# Designing a minibinder against a Vps51 homolog

The target is vacuolar protein sorting-associated protein 51 homolog from asterids, possibly just one domain of it.

Target sequence: MRTQKISVLLKKRFAAPNWVKESVITTIVKLSLKSLQEFVRLQTFNRSGFQQIQLDIHFLKFTLKRIAEDEAAVDFLLDEVIVSTAERCLDPVPLEPPILDRLVQTKLAKTSEQSMPS

Starting binder: MKEKEKEEEEIKKELMIVLRRIIKIMIRLAERQSGGKSPEGVSEYIIKYLRAGFRMDDDDDDDDEEDDATSILVNFLEYLIAYAIKKKKN

Structure prediction before any mutation:
Amino acid sequence: MRTQKISVLLKKRFAAPNWVKESVITTIVKLSLKSLQEFVRLQTFNRSGFQQIQLDIHFLKFTLKRIAEDEAAVDFLLDEVIVSTAERCLDPVPLEPPILDRLVQTKLAKTSEQSMPS
Amino acid sequence: MKEKEKEEEEIKKELMIVLRRIIKIMIRLAERQSGGKSPEGVSEYIIKYLRAGFRMDDDDDDDDEEDDATSILVNFLEYLIAYAIKKKKN
């Protein structure tokens, strides 16, 4: 009940025209990815954990292309997360690009059909 | 004009998907580090890092308009983190 009220207030504040502008959206994304990179640097990963990060970042890349205009900066930050994870992994064997793409496309299809908020 | 409003709503929806994904990654990693002990402990840990990332510099704290927008976003992300942790617990 109270959390729904906060959600309604956020929707009203985020409805302002300047918050949907690409500069605001891009800033939020960049700050979130920088925070993720710093967080990853505190962790330790095995091969499976590294490959899970690859999947997560690849999924974010597709979603972010639809909303962020500064693709180069966002791609750089996404790559930095992967690099930082590899530096924290003793056995950083990456998923091959075709397998990575196939797995991400499967996840994207599930998200679209099942509708996350049911 | 309805088409423009619909497009903006889709952009907001896509941003929320991105933010929720990033939060899920952080929760997964934080649970491993904390041993999955306290949902509030995990939530507080992640929020600390989100606030640090959104505070570009301490000198910018005096900007009322940006400060208000940042506070609203952090409160919304707190809600999403708490919600995600509750769902995972059940």

Every structure and binding outcome here is a computer prediction, with nothing measured in the laboratory.

## 1. Binder positions 14, 17, 50 and 76

Is a candidate with Glu14 to Arg, Ile17 to Leu, Leu50 to Met and Phe76 to Leu predicted to strengthen or weaken binding? Neither; predicted binding stays about the same, and the starting design remains the running best.

On the binder's first helix, Arg14 turns a salt bridge with target Arg66 into a meeting of like charges, and Leu17 loses touch with target Phe59. Positions 50 and 76, on the second and third helices, contribute little contact before or after. The pose shifts, and the lost contacts seem dispensable.

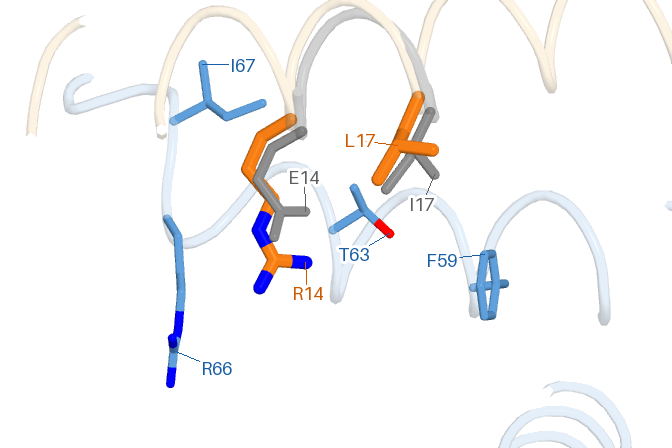
Glu14 to Arg and Ile17 to Leu near target Phe59, Arg66 and Ile67, with old side chains gray, new ones orange and target residues blue. Only one of the repeated predictions is pictured each time, with dashes for its possible hydrogen bonds; the discussion ignores those that don't recur across predictions.

## 2. Binder positions 11, 18, 26 and 76

Are Ile11 to Leu, Val18 to Asn, Met26 to Gly and Phe76 to Leu likely to harm binding? Yes, the predicted harm is large.

No reliable pose emerges, so we can only reason from the old contacts. Ile11 meets target Ile67, Val18 sits against Leu60, Thr63 and Leu64, and Met26 covers Ser35, Leu36 and Phe39. Glycine is a plausible culprit, since it removes that cover and tends to destabilize helices, but it is not tested alone.

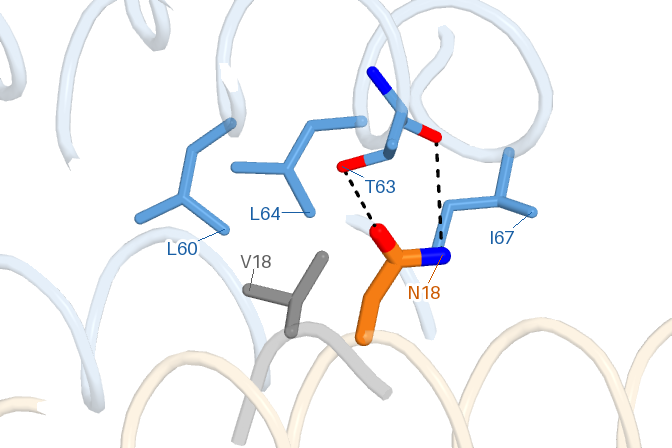
Val18 to Asn beside target Leu60, Thr63, Leu64 and Ile67.

## 3. Binder positions 26 and 72

Met26 to Ile with Ile72 to Glu: keep or toss? Toss; predicted binding worsens.

Again the binder has no dependable placement. Isoleucine is shorter and more branched than methionine, and may fit poorly against target Leu36 and Phe39. Ile72, on the third helix, makes no lasting target contact in the running best, but a charge there could disturb the binder's own packing.

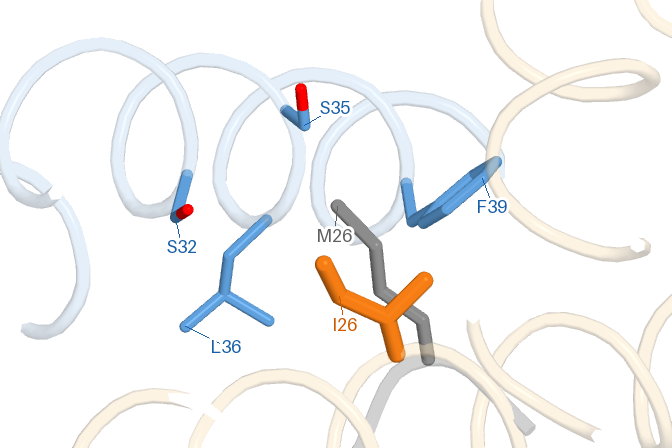
Met26 to Ile near target Ser32, Ser35, Leu36 and Phe39.

## 4. Binder positions 22, 29, 54 and 79

With Ile22 to Met, Leu29 to Met, Phe54 to Met and Tyr79 to Ala, is predicted binding stronger or weaker? Weaker, so we discard the candidate.

As the pose shifts, Met22 keeps target Leu60 but trades Leu36 for Ser32 and Leu33. Met29 adds target Val40 to leucine's contacts, while Met54 only grazes the Leu31 that phenylalanine rested against. Position 79 stays off the interface. Flexible methionines may hold these surfaces less snugly, and even a new hydrogen bond from binder Tyr45 to target Gln43 does not compensate.

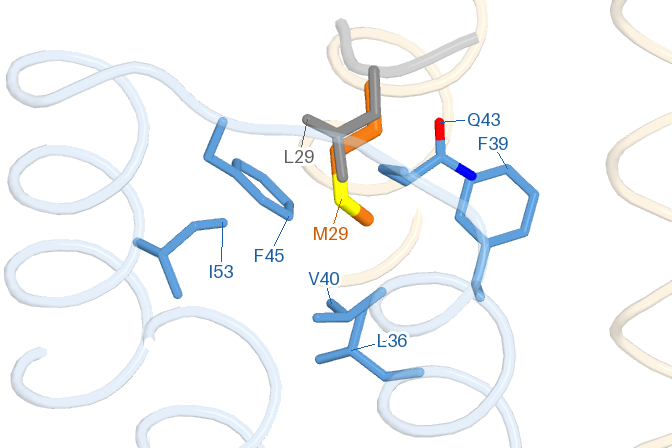
Leu29 to Met among target Phe39, Val40, Gln43 and Phe45.

## 5. Binder positions 15, 53 and 54

Good or bad for predicted binding: Leu15 to Phe, Gly53 to Asp and Phe54 to Asn? Bad; the candidate falls behind the running best.

Its pose is too uncertain to read. Leu15 nestles among target Trp19, Ile28 and Ile67, where a ring may be too bulky. On the second helix, Asn54 takes away a nonpolar partner for target Leu31, and Asp53 adds a charge where there was no stable contact.

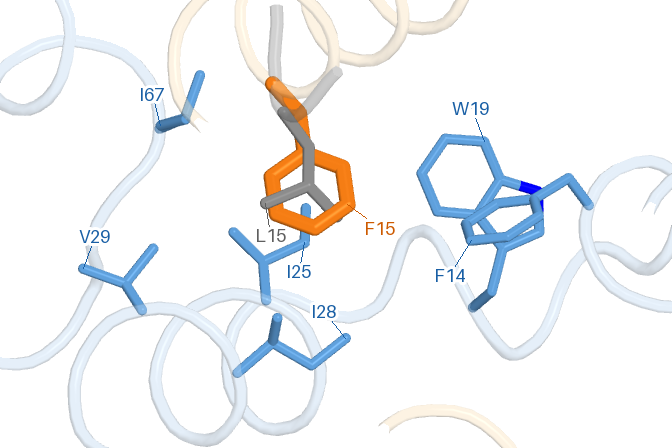
Leu15 to Phe amid target Trp19, Ile25, Ile28 and Ile67.

## 6. Binder positions 25 and 29

Are Ile25 to Lys and Leu29 to Tyr predicted to strengthen or weaken binding? They are predicted to weaken it greatly.

Ile25 lies against target Asp56, so lysine might look like a natural partner, yet no convincing complex forms. The charge may sit badly so near target Leu36, or tyrosine may crowd the space that Leu29 fills between target Phe39, Gln43 and Phe45.

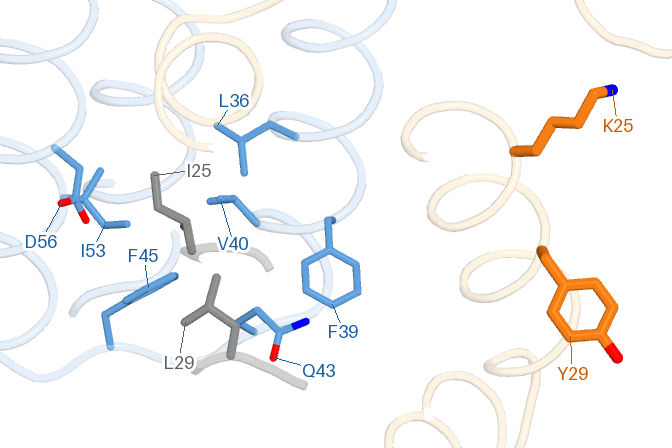
Leu29 to Tyr and Ile25 to Lys, laid onto the earlier design's pose near target Leu36, Phe39, Phe45 and Asp56.

## 7. Binder positions 49 and 76

Are Tyr49 to Leu and Phe76 to Met likely to harm binding? No, they are likely neutral, and the running best stands.

Leu49 meets target Phe39 and Leu42 just as tyrosine does, suggesting that nonpolar bulk is what counts here. Position 76 still has no lasting contact. A shift in pose brings binder Leu50, Ala69 and Leu73 onto target Ser35, Thr27 and Leu31 respectively, without a net benefit.

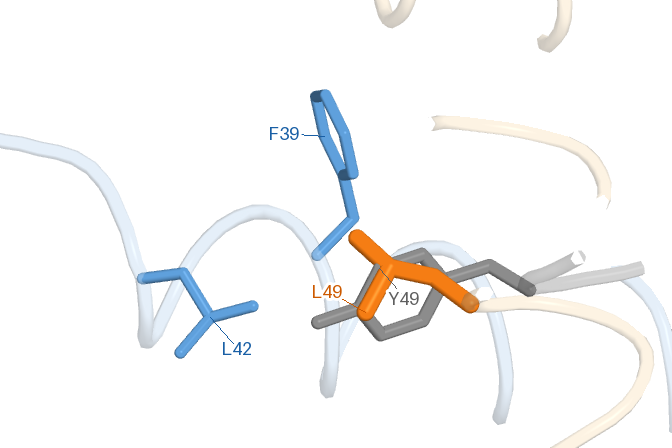
Tyr49 to Leu beside target Phe39 and Leu42.

## 8. Binder positions 12, 18 and 21

Lys12 to Leu, Val18 to Asn and Arg21 to Tyr: keep or toss? Keep; predicted binding improves, and this becomes the running best.

Arg21 sat close to the like-charged target Lys107. Tyrosine removes that repulsion, keeps Phe59 and Leu60, and hydrogen-bonds to Asp56. Asn18 gives up target Leu60 but forms a hydrogen bond with Thr63, so asparagine alone is unlikely to explain candidate 2. Leu12 leaves target Trp19, Val20 and a backbone hydrogen bond with Phe14 to lie against Lys11. Better polar pairing may explain the gain, though no mutation is isolated.

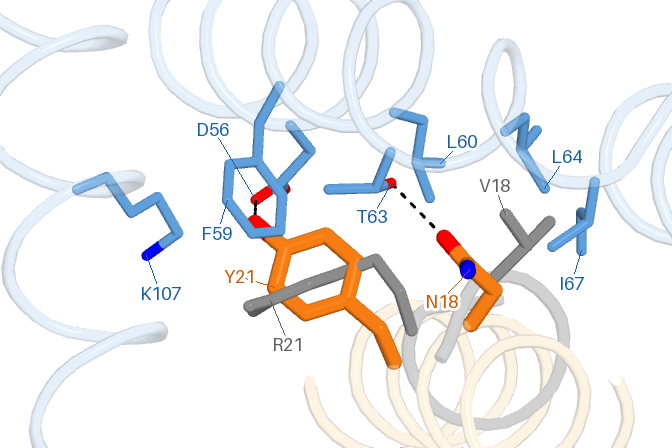
Arg21 to Tyr and Val18 to Asn near target Asp56, Phe59, Leu60, Thr63 and Lys107.

## 9. Binder positions 3 and 65

With Glu3 to Arg and Glu65 to Leu, is predicted binding stronger or weaker? Neither; it is about equal, and candidate 8 remains the running best.

Neither position, in the first or third helix, holds a contact with the target before or after. That probably explains why such sharp changes in charge matter so little.

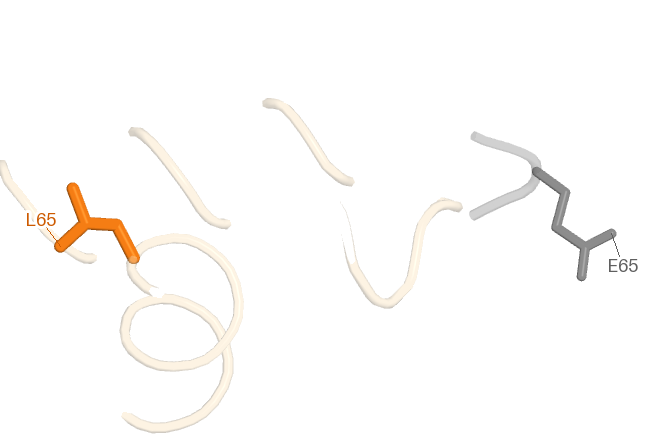
Glu65 to Leu, with the old binder laid onto the new pose and no target residue close enough to draw.

## 10. Binder positions 5, 19, 32 and 54

Good or bad for predicted binding: Glu5 to Met, Leu19 to Pro, Arg32 to Asn and Phe54 to Glu? Very bad, and we leave them behind.

No trustworthy pose is found. Leu19 touches target Ile28 from the middle of the first helix, where proline would probably break the backbone's hydrogen bonding. Glu54 also puts a charge where phenylalanine covered target Leu31. Glu5 and Arg32 had little or no contact to lose.

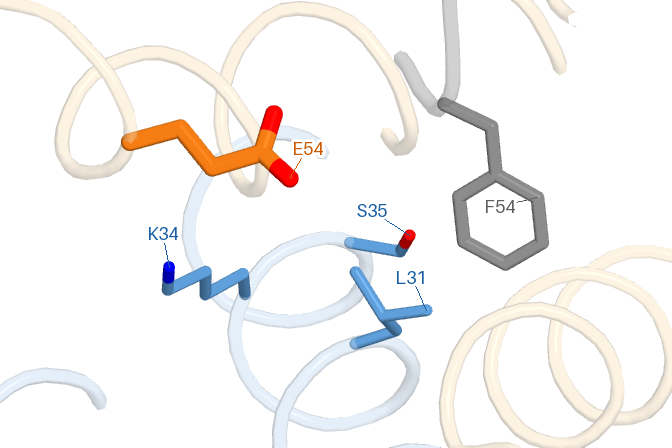
Phe54 to Glu, laid onto the earlier design's pose near target Leu31, Lys34 and Ser35.

## 11. Binder positions 32, 33, 49 and 65

Are Arg32 to Glu, Gln33 to Asn, Tyr49 to Phe and Glu65 to Leu predicted to strengthen or weaken binding? They are predicted to strengthen it, giving a new running best.

The pose shifts. Gln33 merely leaned on target Gln43, whereas the shorter Asn33 hydrogen-bonds to it and to the backbone of Thr44. Phe49 loses tyrosine's hydrogen bonds to the target backbone but keeps Glu38, Phe39 and Leu42 and adds Ser35. Glu32 and Leu65 make no stable contact. Anchoring the target's loop may help, but the credit belongs to the set.

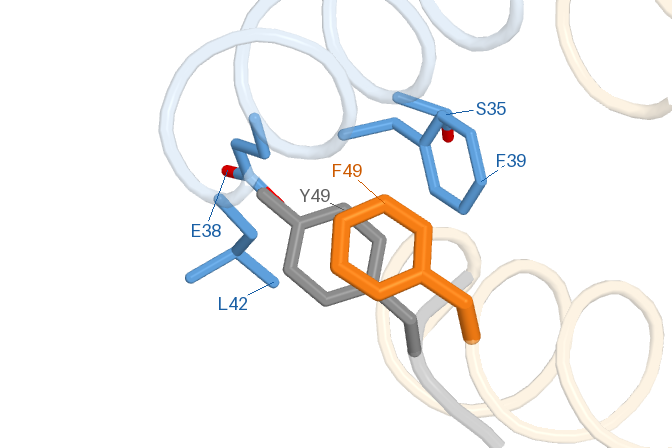
Tyr49 to Phe against target Ser35, Glu38, Phe39 and Leu42.

## 12. Binder positions 68 and 83

Are Asp68 to Tyr and Tyr83 to Glu likely to harm binding? No, they are likely beneficial, and both enter the running best.

Tyr68 replaces a salt bridge to target Arg13 with a ring lying against that residue, while position 83 stays clear of the target. Binder Leu65 now reaches target Ser23, and Ala69 reaches Thr27. Closer seating of the third helix may be worth more than the charge pair.

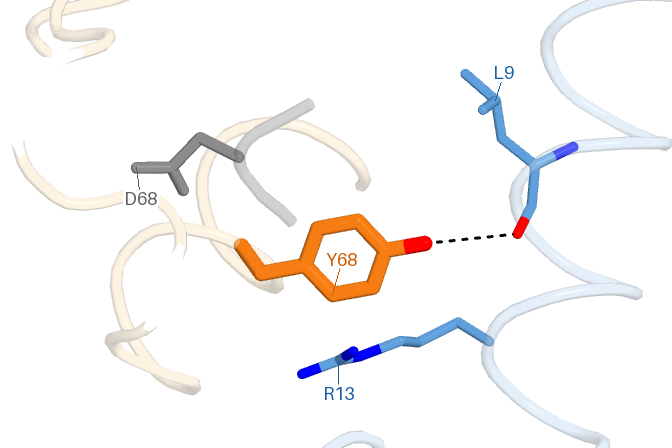
Asp68 to Tyr near target Leu9 and Arg13, with the old binder laid onto the new pose.

## 13. Binder positions 22 and 25

Ile22 to Gln with Ile25 to Tyr: keep or toss? Toss; predicted binding worsens sharply.

Both isoleucines press against target Leu36, and Ile25 also meets Asp56. Without them the pose cannot be trusted. Glutamine brings polarity and tyrosine brings bulk to a patch that, judging also from candidates 4 and 6, seems to prefer compact, branched, nonpolar side chains.

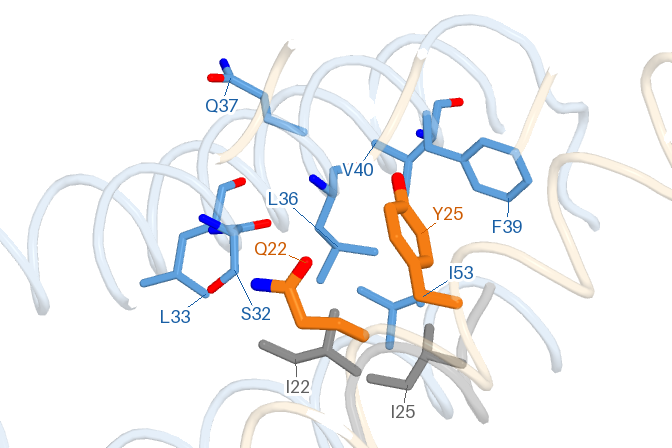
Ile25 to Tyr and Ile22 to Gln, laid onto the earlier design's pose near target Leu33, Leu36, Phe39 and Ile53.

## 14. Binder positions 43 and 53

With Ser43 to Ala and Gly53 to Ser, is predicted binding stronger or weaker? Stronger, and this candidate takes over as the running best.

The contacts do not explain it. Position 43 has no lasting target contact, Ser53 only brushes target Ser35, and binder Leu19 loses target Ile28. Both mutations favor helix formation, so they may steady the second helix.

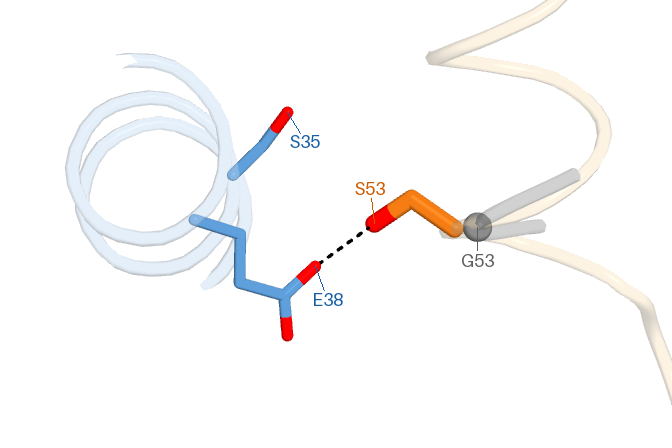
Gly53 to Ser near target Ser35 and Glu38.

## 15. Binder positions 11, 29, 72 and 73

Good or bad for predicted binding: Ile11 to Pro, Leu29 to Phe, Ile72 to Tyr and Leu73 to Ile? Bad, by a wide margin.

Pro11 loosens contact with target Ile25 and may distort the first helix. Phe29 reaches new neighbors but leaves target Gln43, and binder Asn33 loses its hydrogen bond to Thr44. Ile72, by now settled among target Phe14, Trp19 and Ile28, gives way to a tyrosine that meets only Leu9. Ile73 keeps target Ile28 but drops Leu31 and Ser32. Poor shape at several sites is the likely problem.

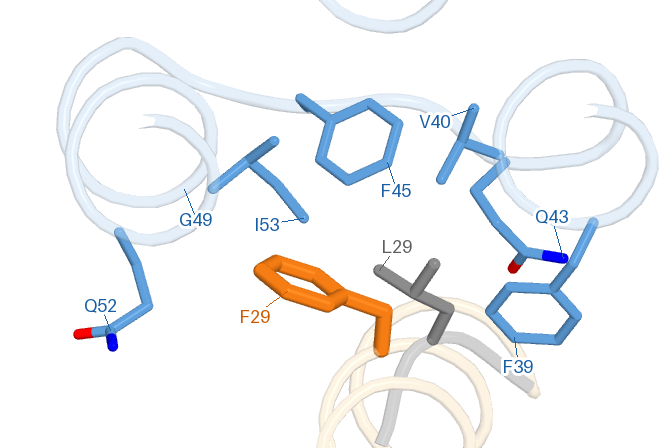
Leu29 to Phe among target Phe39, Gln43, Phe45, Gln52 and Ile53.

## 16. Binder positions 13, 18, 29 and 68

Are Lys13 to Glu, Asn18 to Val, Leu29 to Ala and Tyr68 to Lys predicted to strengthen or weaken binding? They are predicted to weaken it, so the running best is unchanged.

Glu13 slackens contact with target Thr3, and Val18 regains Leu60 but forfeits the hydrogen bond to Thr63. Ala29 retains only target Phe45, while nearby Asn33 loses its hydrogen bonds to Gln43 and Thr44. Tyr68, which in the running best covers target Trp19 and Val24, becomes a lysine near the like-charged Arg13. Any of these could contribute.

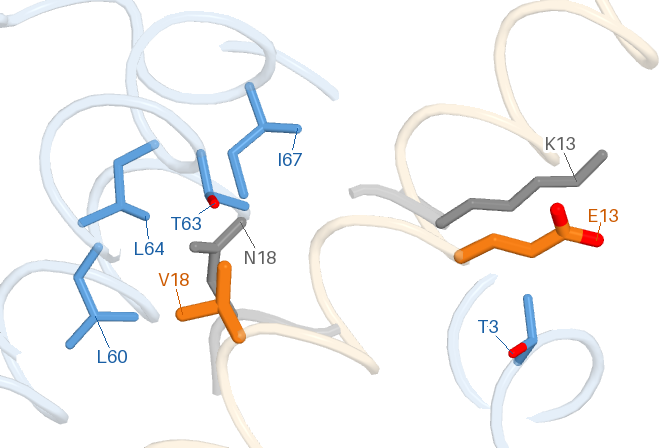
Asn18 to Val and Lys13 to Glu with target Thr3, Leu60, Thr63 and Leu64.

## 17. Binder positions 13, 15 and 21

Are Lys13 to Met, Leu15 to Val and Tyr21 to Trp likely to harm binding? No, they are likely neutral, and we do not carry them forward.

Met13 lets go of target Thr3, and Val15 swaps Ile28 for Ile25 while keeping Ile67. Trp21 loses target Leu60 and the hydrogen bond to Asp56, but keeps Phe59 and Lys107 and adds Thr111. That bond therefore appears replaceable.

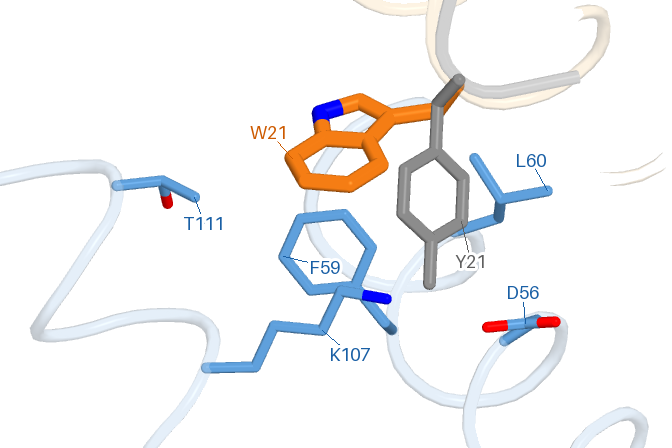
Tyr21 to Trp near target Asp56, Phe59, Leu60, Lys107 and Thr111.

## What does this target want?

The overall best is candidate 14, which combines the mutations of candidates 8, 11, 12 and 14. It is predicted to bind far better than the starting design, with a confidently modelled interface.

Final binder: MKEKEKEEEEILKELMINLRYIIKIMIRLAEENSGGKSPEGVAEYIIKFLRASFRMDDDDDDDDLEDYATSILVNFLEYLIAEAIKKKKN

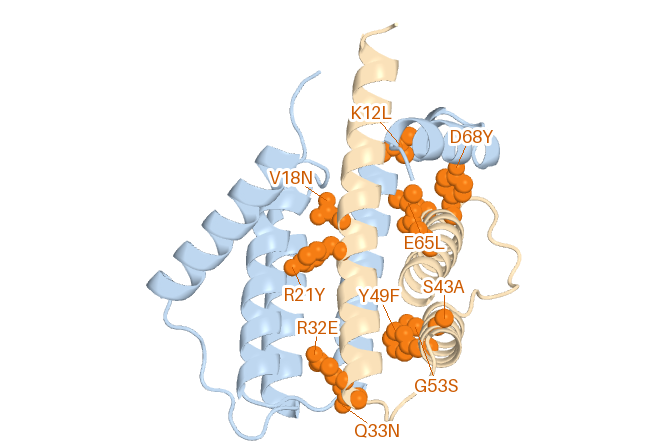
The final complex, with the target pale blue, the binder pale orange and side chains that differ from the start as orange spheres.

Because the mutations come in groups, preferences at single positions are inferences. On the binder's first helix, the predictions favor a nonpolar stripe: leucine or valine at 15 against target Ile67, and Ile22, Ile25, Met26 and Leu29 over target Leu36, Phe39 and Phe45. Alongside it they favor an uncharged aromatic at 21 between target Phe59 and Lys107, and short hydrogen-bonding side chains, with Asn18 meeting target Thr63 and Asn33 meeting Gln43 and Thr44.

On the second helix, they favor Phe49 against target Phe39 and Leu42, and Phe54 against Leu31. On the third, Tyr68, Ile72 and Leu73 cover the target's nonpolar patch of Trp19, Val24, Ile28 and Leu31.

The predictions argue against proline or glycine within the first helix, charged or polar replacements at 22, 25, 54 and 72, a ring at 15, and either a ring or a very small side chain at 29. Matching the target's nonpolar shape appears to matter more than preserving salt bridges to its Arg13 or Arg66.